Scientist: Let's set out the two proteins first. The target, a response regulator from Mucilaginibacter, possibly only one domain of it: MLKLNIFIVEDSPIIAAGLKHLVGRLGHTVVGISESYEDAIVQLELSNIDMVITDIMLSGEKNGIDTGAYIKKHFNIPVIYQSSITDTTIICDAMRTKPIAYLVKPVSRVELSTALLGVEAA
The starting binder, a minibinder of 94 residues: NDEAIPTPKQAEEATKYVVELYLGGDLKEASEKLLKIALELADKDFAEDIEKTYEKVPGDREKLLDNFLQAFHFLNEDLGERIMKALNAAKAAQ

Predicted structure:
Amino acid sequence: MLKLNIFIVEDSPIIAAGLKHLVGRLGHTVVGISESYEDAIVQLELSNIDMVITDIMLSGEKNGIDTGAYIKKHFNIPVIYQSSITDTTIICDAMRTKPIAYLVKPVSRVELSTALLGVEAA
Amino acid sequence: NDEAIPTPKQAEEATKYVVELYLGGDLKEASEKLLKIALELADKDFAEDIEKTYEKVPGDREKLLDNFLQAFHFLNEDLGERIMKALNAAKAAQ
């Protein structure tokens, strides 16, 4: 069974904590959590990461789509978006960065497990 | 499975206070009741994370609502689904 080193980008502390515990229950490891684009890109250079889960609505001027695009381009690491946003234009913009999945909050165990299996298939 | 199993009272009250949080009820009262229920259901490690995280969460009604919805889904998915159904019914009634 493949065990993934997962990094989380999420500025809601409760959601970040919940994702960490859910990922752990699925048999994977959360190696770090960042609340911003700027901290995330620094941490990703310092760690061996298999994939990133990022929220789209982050503090500051850059959103999670910018984060996902940067991660894909500079680290070639798979990205999963998770967001409460259901706006079709925003989803389409996110999908142009070719993520593994776009998960609508609240993220369920089944949805996350399925998306993580997609990393292996990609 | 290692999900917590809520009592009927816990499930009813979690649902009630999420809906009250949405409808503009007393923010402090609803959030404190929801926190208590979440901590009762969480295992030790998750309870510590929830409590520390709650202390940092801004007093923003929409953020608190999203956070508790996600927390209850993490704690017990059937409870999370029940709460979401009740929340959607309340949204439709407005």
Where does the binder sit?

Colleague: On a helical face of the target running from Pro13 to Leu22 and on to Arg25, plus the nearby loop Pro106 to Ser108 and Arg109. The binder's helix 3 brings Phe46, Asp49 and Thr53 to the first helix. Helix 4 brings Asn67, Gln70, His73 and Phe74, and helix 5 adds Glu77 and Met84 near the loop. Every structure and every outcome we discuss is computed, not measured, so real binding remains unknown.

Scientist: Round one is Glu81Ala, in the binder's helix 5. How does it fare?

Colleague: It is expected to leave affinity about where it was, so the starting design remains the best design so far. Neither glutamate nor alanine holds a steady contact with the target, which fits the flat result.

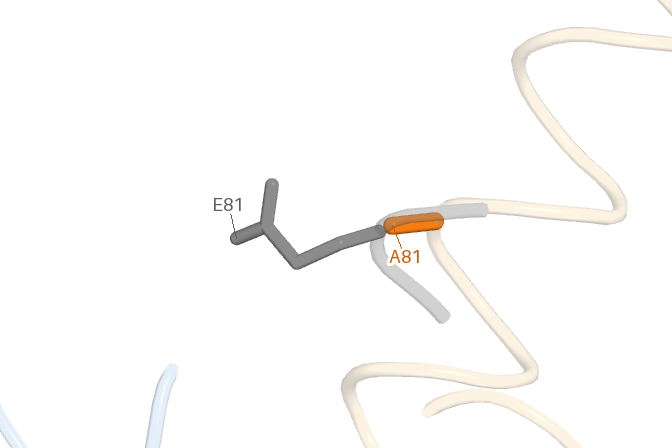
Close-up of Glu81Ala, old side chain gray and new one orange, with the target in blue and none of its residues close enough to be drawn. Here and below, any dashes link polar atoms that lie close in one sampled model; the description keeps to bonds found in a majority of the models.

Scientist: Round two puts Phe46Tyr into helix 3 of that same starting design. What does the calculation say?

Colleague: Again, no real change in predicted affinity, and the substitution is not kept. Both side chains pack against the target's Ala17, Gly18 and His21. Tyrosine keeps the aromatic ring, which probably preserves that packing. Elsewhere, binder Glu77 loses its packing on Ser108.

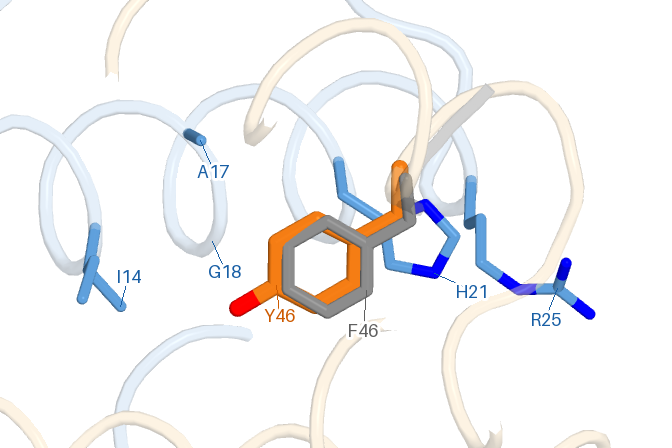
Close-up of Phe46Tyr with target residues Ile14, Ala17, Gly18, His21 and Arg25.

Scientist: Next is Tyr54Asp, also in helix 3. A large ring becomes a small charge.

Colleague: The calculation neither favors nor disfavors it, and the starting design stays in place. Tyr54 only grazes the target's Ile14, and Asp54 has no steady contact, so there was probably little to lose. Binder Asp43 picks up packing on His21.

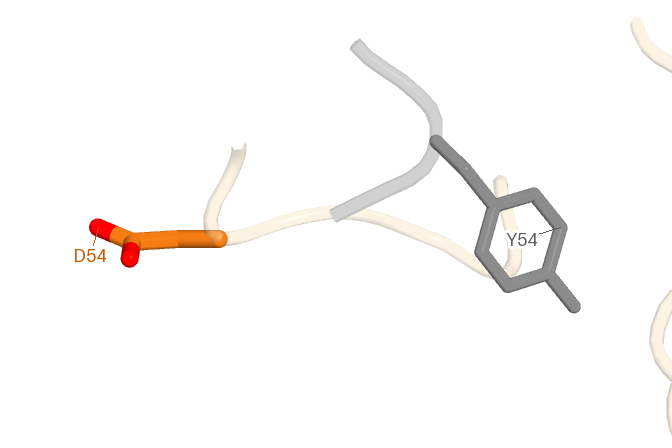
Close-up of Tyr54Asp, the old binder laid onto the new pose, with no target residue close enough to be drawn.

Scientist: Round four is Gln70Asn in helix 4, which shortens the side chain but keeps its amide.

Colleague: This one is strongly favored by the calculation and becomes the best design so far. Gln70 packs on the target's Ile15, Pro106 and Val107 and hydrogen-bonds to the backbone of Val107. Asn70 packs on Ile14 and Ile15 instead, and binder His73 now makes the hydrogen bond to Val107's backbone. The shorter side chain may leave His73 room to do so. Other contacts are lost, namely Asn67 with Ser12, Phe74 with Leu22 and Met84 with Pro106, so the contacts explain the gain only in part.

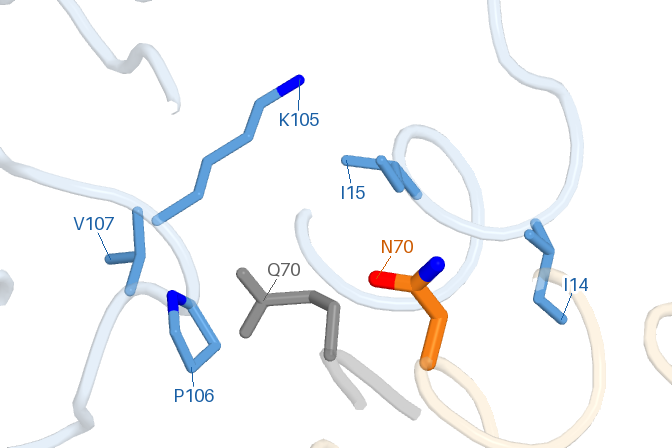
Close-up of Gln70Asn with target residues Ile14, Ile15, Lys105, Pro106 and Val107.

Scientist: So Asn70 is carried forward. On top of it, round five tries Phe74Thr in helix 4.

Colleague: It is expected to reduce affinity greatly, and it is dropped. Phe74 packs on the target's Gly18 and Leu19, while Thr74 touches Gly18, His21 and Leu22. Threonine is smaller and partly polar, so it likely fills this greasy patch less well. Binder Asn70 and Ala71 also lose their packing on Ile14.

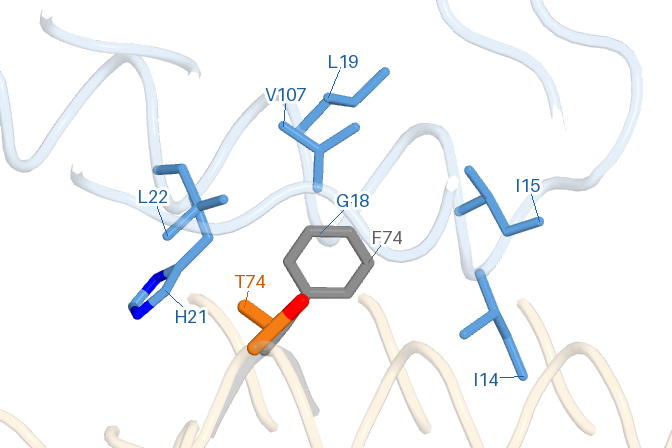
Close-up of Phe74Thr with target residues Ile14, Ile15, Gly18, Leu19, His21, Leu22 and Val107.

Scientist: Round six, Glu77Arg in helix 5, reverses a charge.

Colleague: The predicted loss is large, and the best design so far is unchanged. Glu77 packs on the target's Ser108 and hydrogen-bonds to the backbone of Arg109; Arg77 keeps only the packing. Placing a positive side chain near the target's own arginine is probably unfavorable. Asn70's packing on Ile14 and His73's hydrogen bond disappear too, though Phe74 gains Leu22.

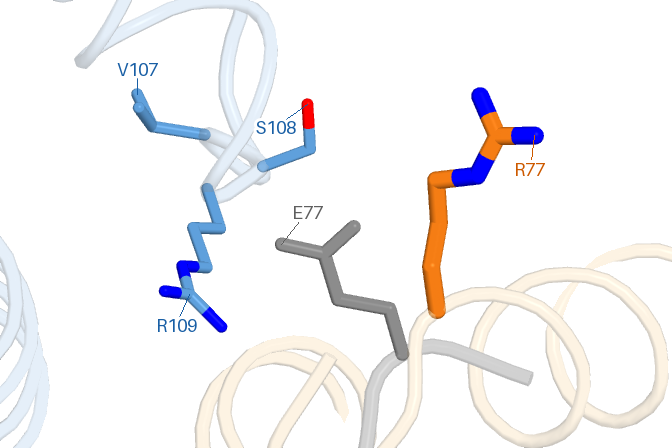
Close-up of Glu77Arg with target residues Val107, Ser108 and Arg109.

Scientist: And His73Met, in helix 4?

Colleague: It is expected to hurt, plainly though not drastically, so His73 stays. Histidine packs on the target's Pro106 and hydrogen-bonds to Val107's backbone. Methionine packs on Pro106 and Ser108 but cannot replace that bond, which likely matters here. Asn70 and Glu77 each lose a contact as well. New contacts, including a salt bridge from binder Asp2 to Arg25, do not make up for it.

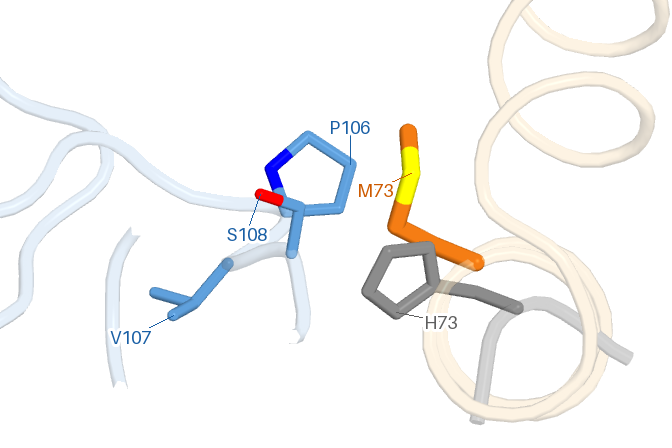
Close-up of His73Met with target residues Pro106, Val107 and Ser108.

Scientist: Round eight returns to position 77 with Glu77Asp, keeping the charge on a shorter side chain.

Colleague: It is strongly disfavored by the calculation and not adopted. The local contacts don't explain why: Asp77 packs on the target's Ser108 and Arg109 and hydrogen-bonds to the backbones of Arg109 and Val110, more than Glu77 manages. Contacts also appear at binder Glu3, Asp43 and Leu69. What goes missing is Asn70's packing on Ile14 and His73's bond to Val107, which may be part of the cost.

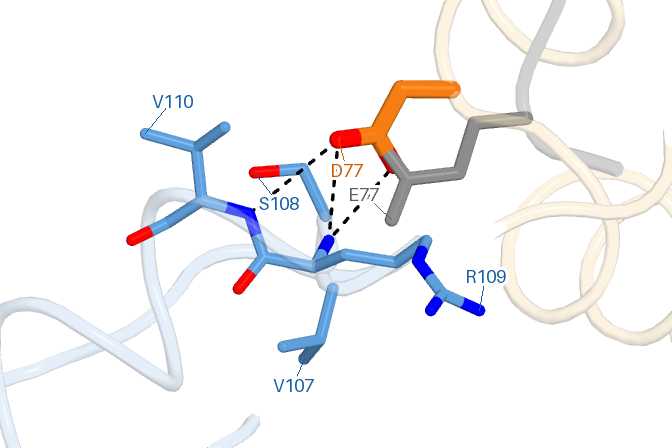
Close-up of Glu77Asp with target residues Val107, Ser108, Arg109 and Val110.

Scientist: Phe74Val is round nine. Valine is greasy, unlike threonine, but has no ring.

Colleague: Affinity is expected to drop, though less severely than with threonine, and Phe74 is retained. Val74 packs on the target's Gly18, His21 and Leu22, giving up Leu19, and Ala71 loses Ile14. Asp2 gains a salt bridge with Arg25. Being greasy seems to help, but valine is probably too small to replace phenylalanine.

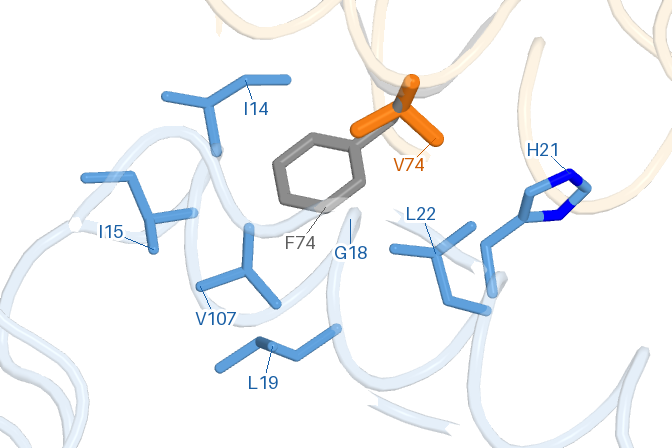
Close-up of Phe74Val with target residues Ile14, Ile15, Gly18, Leu19, His21, Leu22 and Val107.

Scientist: Round ten moves to the binder's N-terminal loop, with Glu3Leu.

Colleague: The calculation disfavors it by a wide margin, and the best design so far holds. Both side chains only graze the target's Arg25. Leucine removes a negative charge near that positive residue, a plausible cost. Asn70 shifts from Ile14 to Pro106, Met84 gains Pro106, and His73 loses its hydrogen bond.

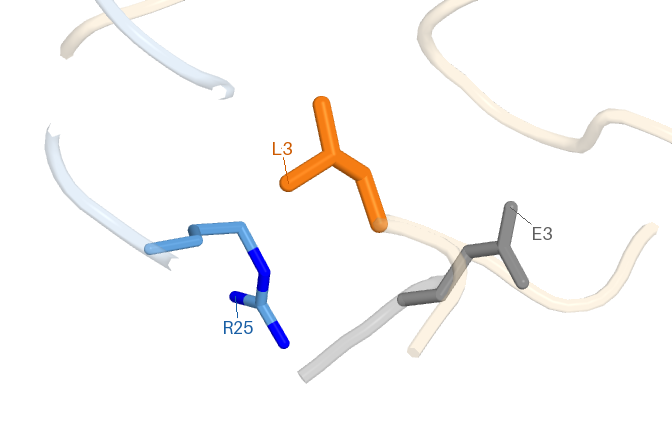
Close-up of Glu3Leu with target residue Arg25.

Scientist: Glu3Gln would test that, since it keeps the size and drops the charge.

Colleague: It too is expected to hurt badly, and Glu3 remains. Gln3 still only brushes Arg25, so the result agrees with the charge idea without proving it. Asn70 and His73 lose the same contacts as before, while Asn67 regains its bond to Ser12 and Phe74 reaches Ile15.

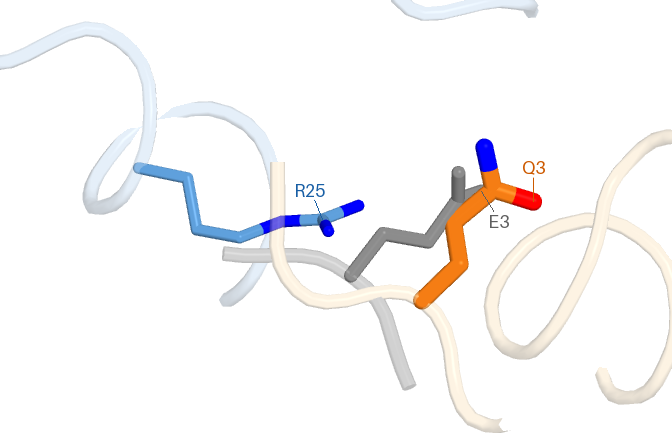
Close-up of Glu3Gln with target residue Arg25.

Scientist: Round twelve is Thr53Asp in helix 3.

Colleague: Expect a plain loss of affinity; the substitution is set aside. That is surprising from the contacts. Both side chains pack on the target's Pro13 and Ile14, and Asp53 adds hydrogen bonds to Ser12 and to Ile14's backbone. Lys56 and Met84 gain contacts too. However, Asp49 loses its salt bridge with Lys20, and Asn70 loses Ile14. A charge against greasy Pro13 and Ile14 may also be costly.

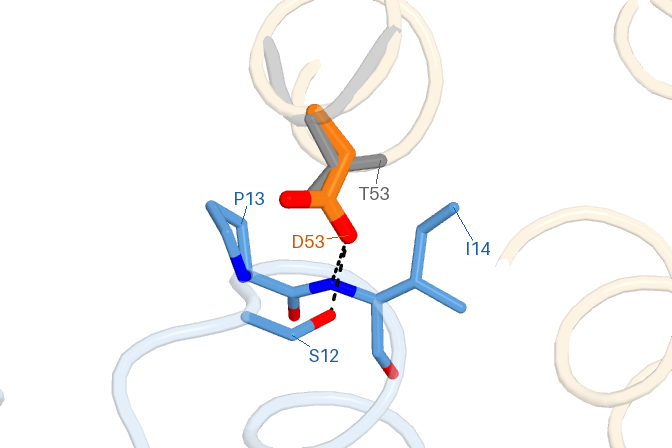
Close-up of Thr53Asp, the old binder laid onto the new pose, with target residues Ser12, Pro13 and Ile14.

Scientist: What about Asp45Glu, a small change in the same helix?

Colleague: A large predicted loss, so Asp45 is kept. Neither side chain has a steady target contact, so nothing at this position explains it. The visible losses are again Asn70 on Ile14 and His73 to Val107, against gains at Asn67 and Phe74.

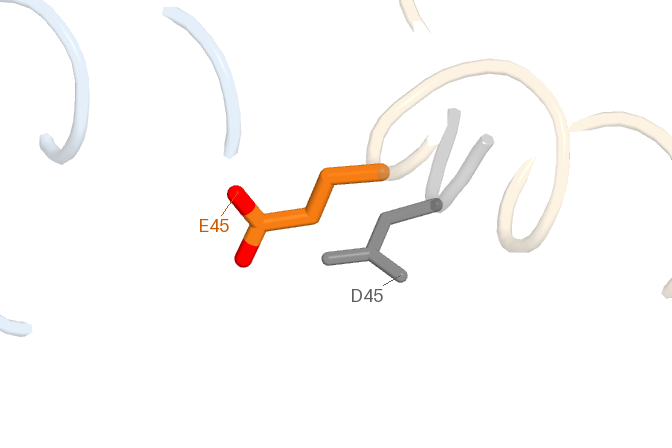
Close-up of Asp45Glu with no target residue close enough to be drawn.

Scientist: Round fourteen is Phe46Leu, at the position where tyrosine was tried.

Colleague: This is expected to reduce affinity sharply, and it goes no further. Leu46 still packs on the target's Ala17 and His21 but loses Gly18. Unlike tyrosine, leucine has no aromatic ring, which likely weakens the fit. Asn70 and His73 lose their usual contacts, despite gains at Asp2, Asn67 and Phe74.

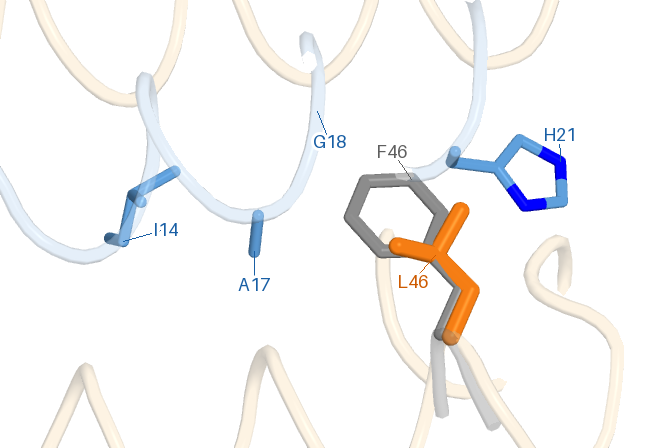
Close-up of Phe46Leu with target residues Ile14, Ala17, Gly18 and His21.

Scientist: Now Glu81Ala comes back, this time in the design that carries Asn70.

Colleague: Here it is favored by the calculation, a plain gain, and Asn70 with Ala81 becomes the best design so far. Position 81 still has no steady target contact. The one new contact is binder Lys56 packing on Pro13, which hardly accounts for the result. The same substitution was neutral beside Gln70, so its value seems to depend on context.

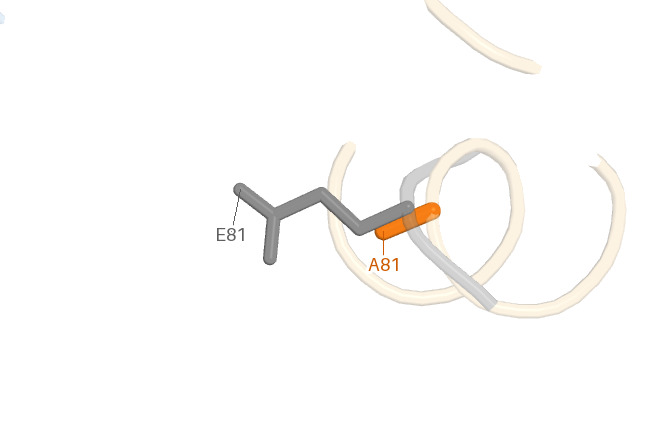
Close-up of Glu81Ala, tried with Asn70 in place, with no target residue close enough to be drawn.

Scientist: Round sixteen, on that new design, is Ala71Gly in helix 4.

Colleague: It is expected to hurt severely, and Ala71 stays. Alanine packs on the target's Ile14, while glycine, lacking a side chain, barely reaches it. Asp49 loses Ala17, and Thr53 and Asn70 lose Ile14; Phe74 gains Ile15. The missing methyl group probably leaves a gap.

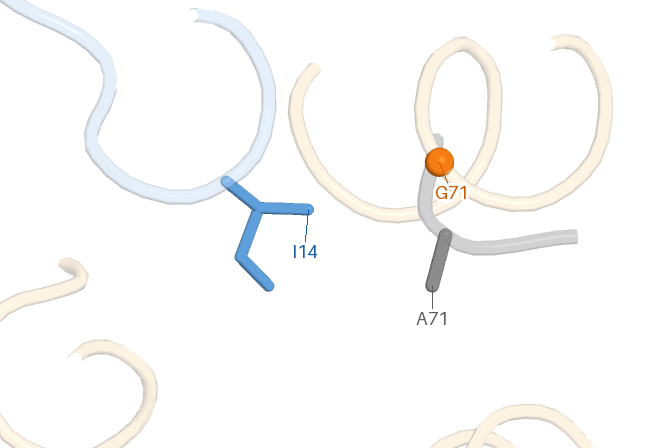
Close-up of Ala71Gly with target residue Ile14.

Scientist: And Phe46Leu again, now with Ala81 present?

Colleague: Still strongly disfavored, and Phe46 is kept. Leucine again gives up Gly18 while holding Ala17 and His21, and this time Lys56 loses Pro13 and Asn70 loses Ile14. The missing ring remains the likeliest reason.

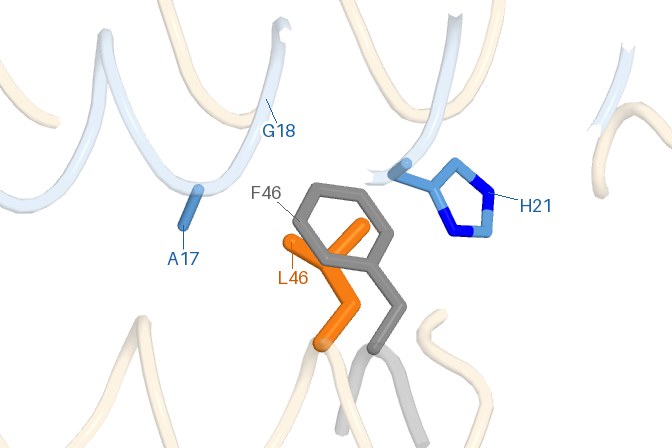
Close-up of Phe46Leu, tried with Ala81 in place, with target residues Ala17, Gly18 and His21.

Scientist: Which design comes out on top overall?

Colleague: The starting design with Gln70Asn/Glu81Ala, predicted to bind far better than the start: NDEAIPTPKQAEEATKYVVELYLGGDLKEASEKLLKIALELADKDFAEDIEKTYEKVPGDREKLLDNFLNAFHFLNEDLGARIMKALNAAKAAQ

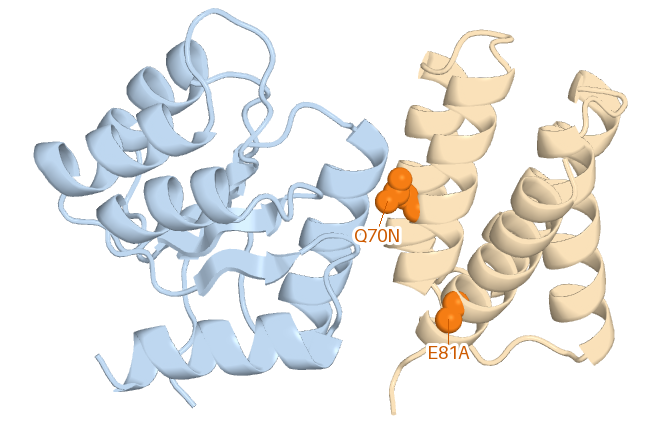
The whole final complex, target pale blue and binder pale orange, with the side chains that differ from the start as orange spheres.

Scientist: What does this target want from a binder?

Colleague: The predictions favor an aromatic side chain at 46, against Ala17, Gly18 and His21: phenylalanine is best supported, tyrosine was neutral in the starting design, and leucine failed twice. Position 74 wants a large greasy ring on Gly18 and Leu19. Between them, Ala71 and Asn70 cover Ile14, and Asn70 also reaches Ile15.

Scientist: And toward the loop?

Colleague: His73 is favored for packing on Pro106 while bonding to Val107's backbone. Glutamate suits 77, beside Ser108 and Arg109; both arginine and the shorter aspartate are disfavored. A negative charge at 3, near Arg25, also looks worth keeping.

Scientist: What should a designer avoid?

Colleague: Shrinking Phe74 or Ala71, removing the ring at 46, or putting a charge at 53, where threonine does better. Asp45 is best left alone, though the contacts don't say why. Ala81 is favored only alongside Asn70. And an added contact is no guarantee: Glu77Asp and Thr53Asp both gain some and are still predicted to bind less well.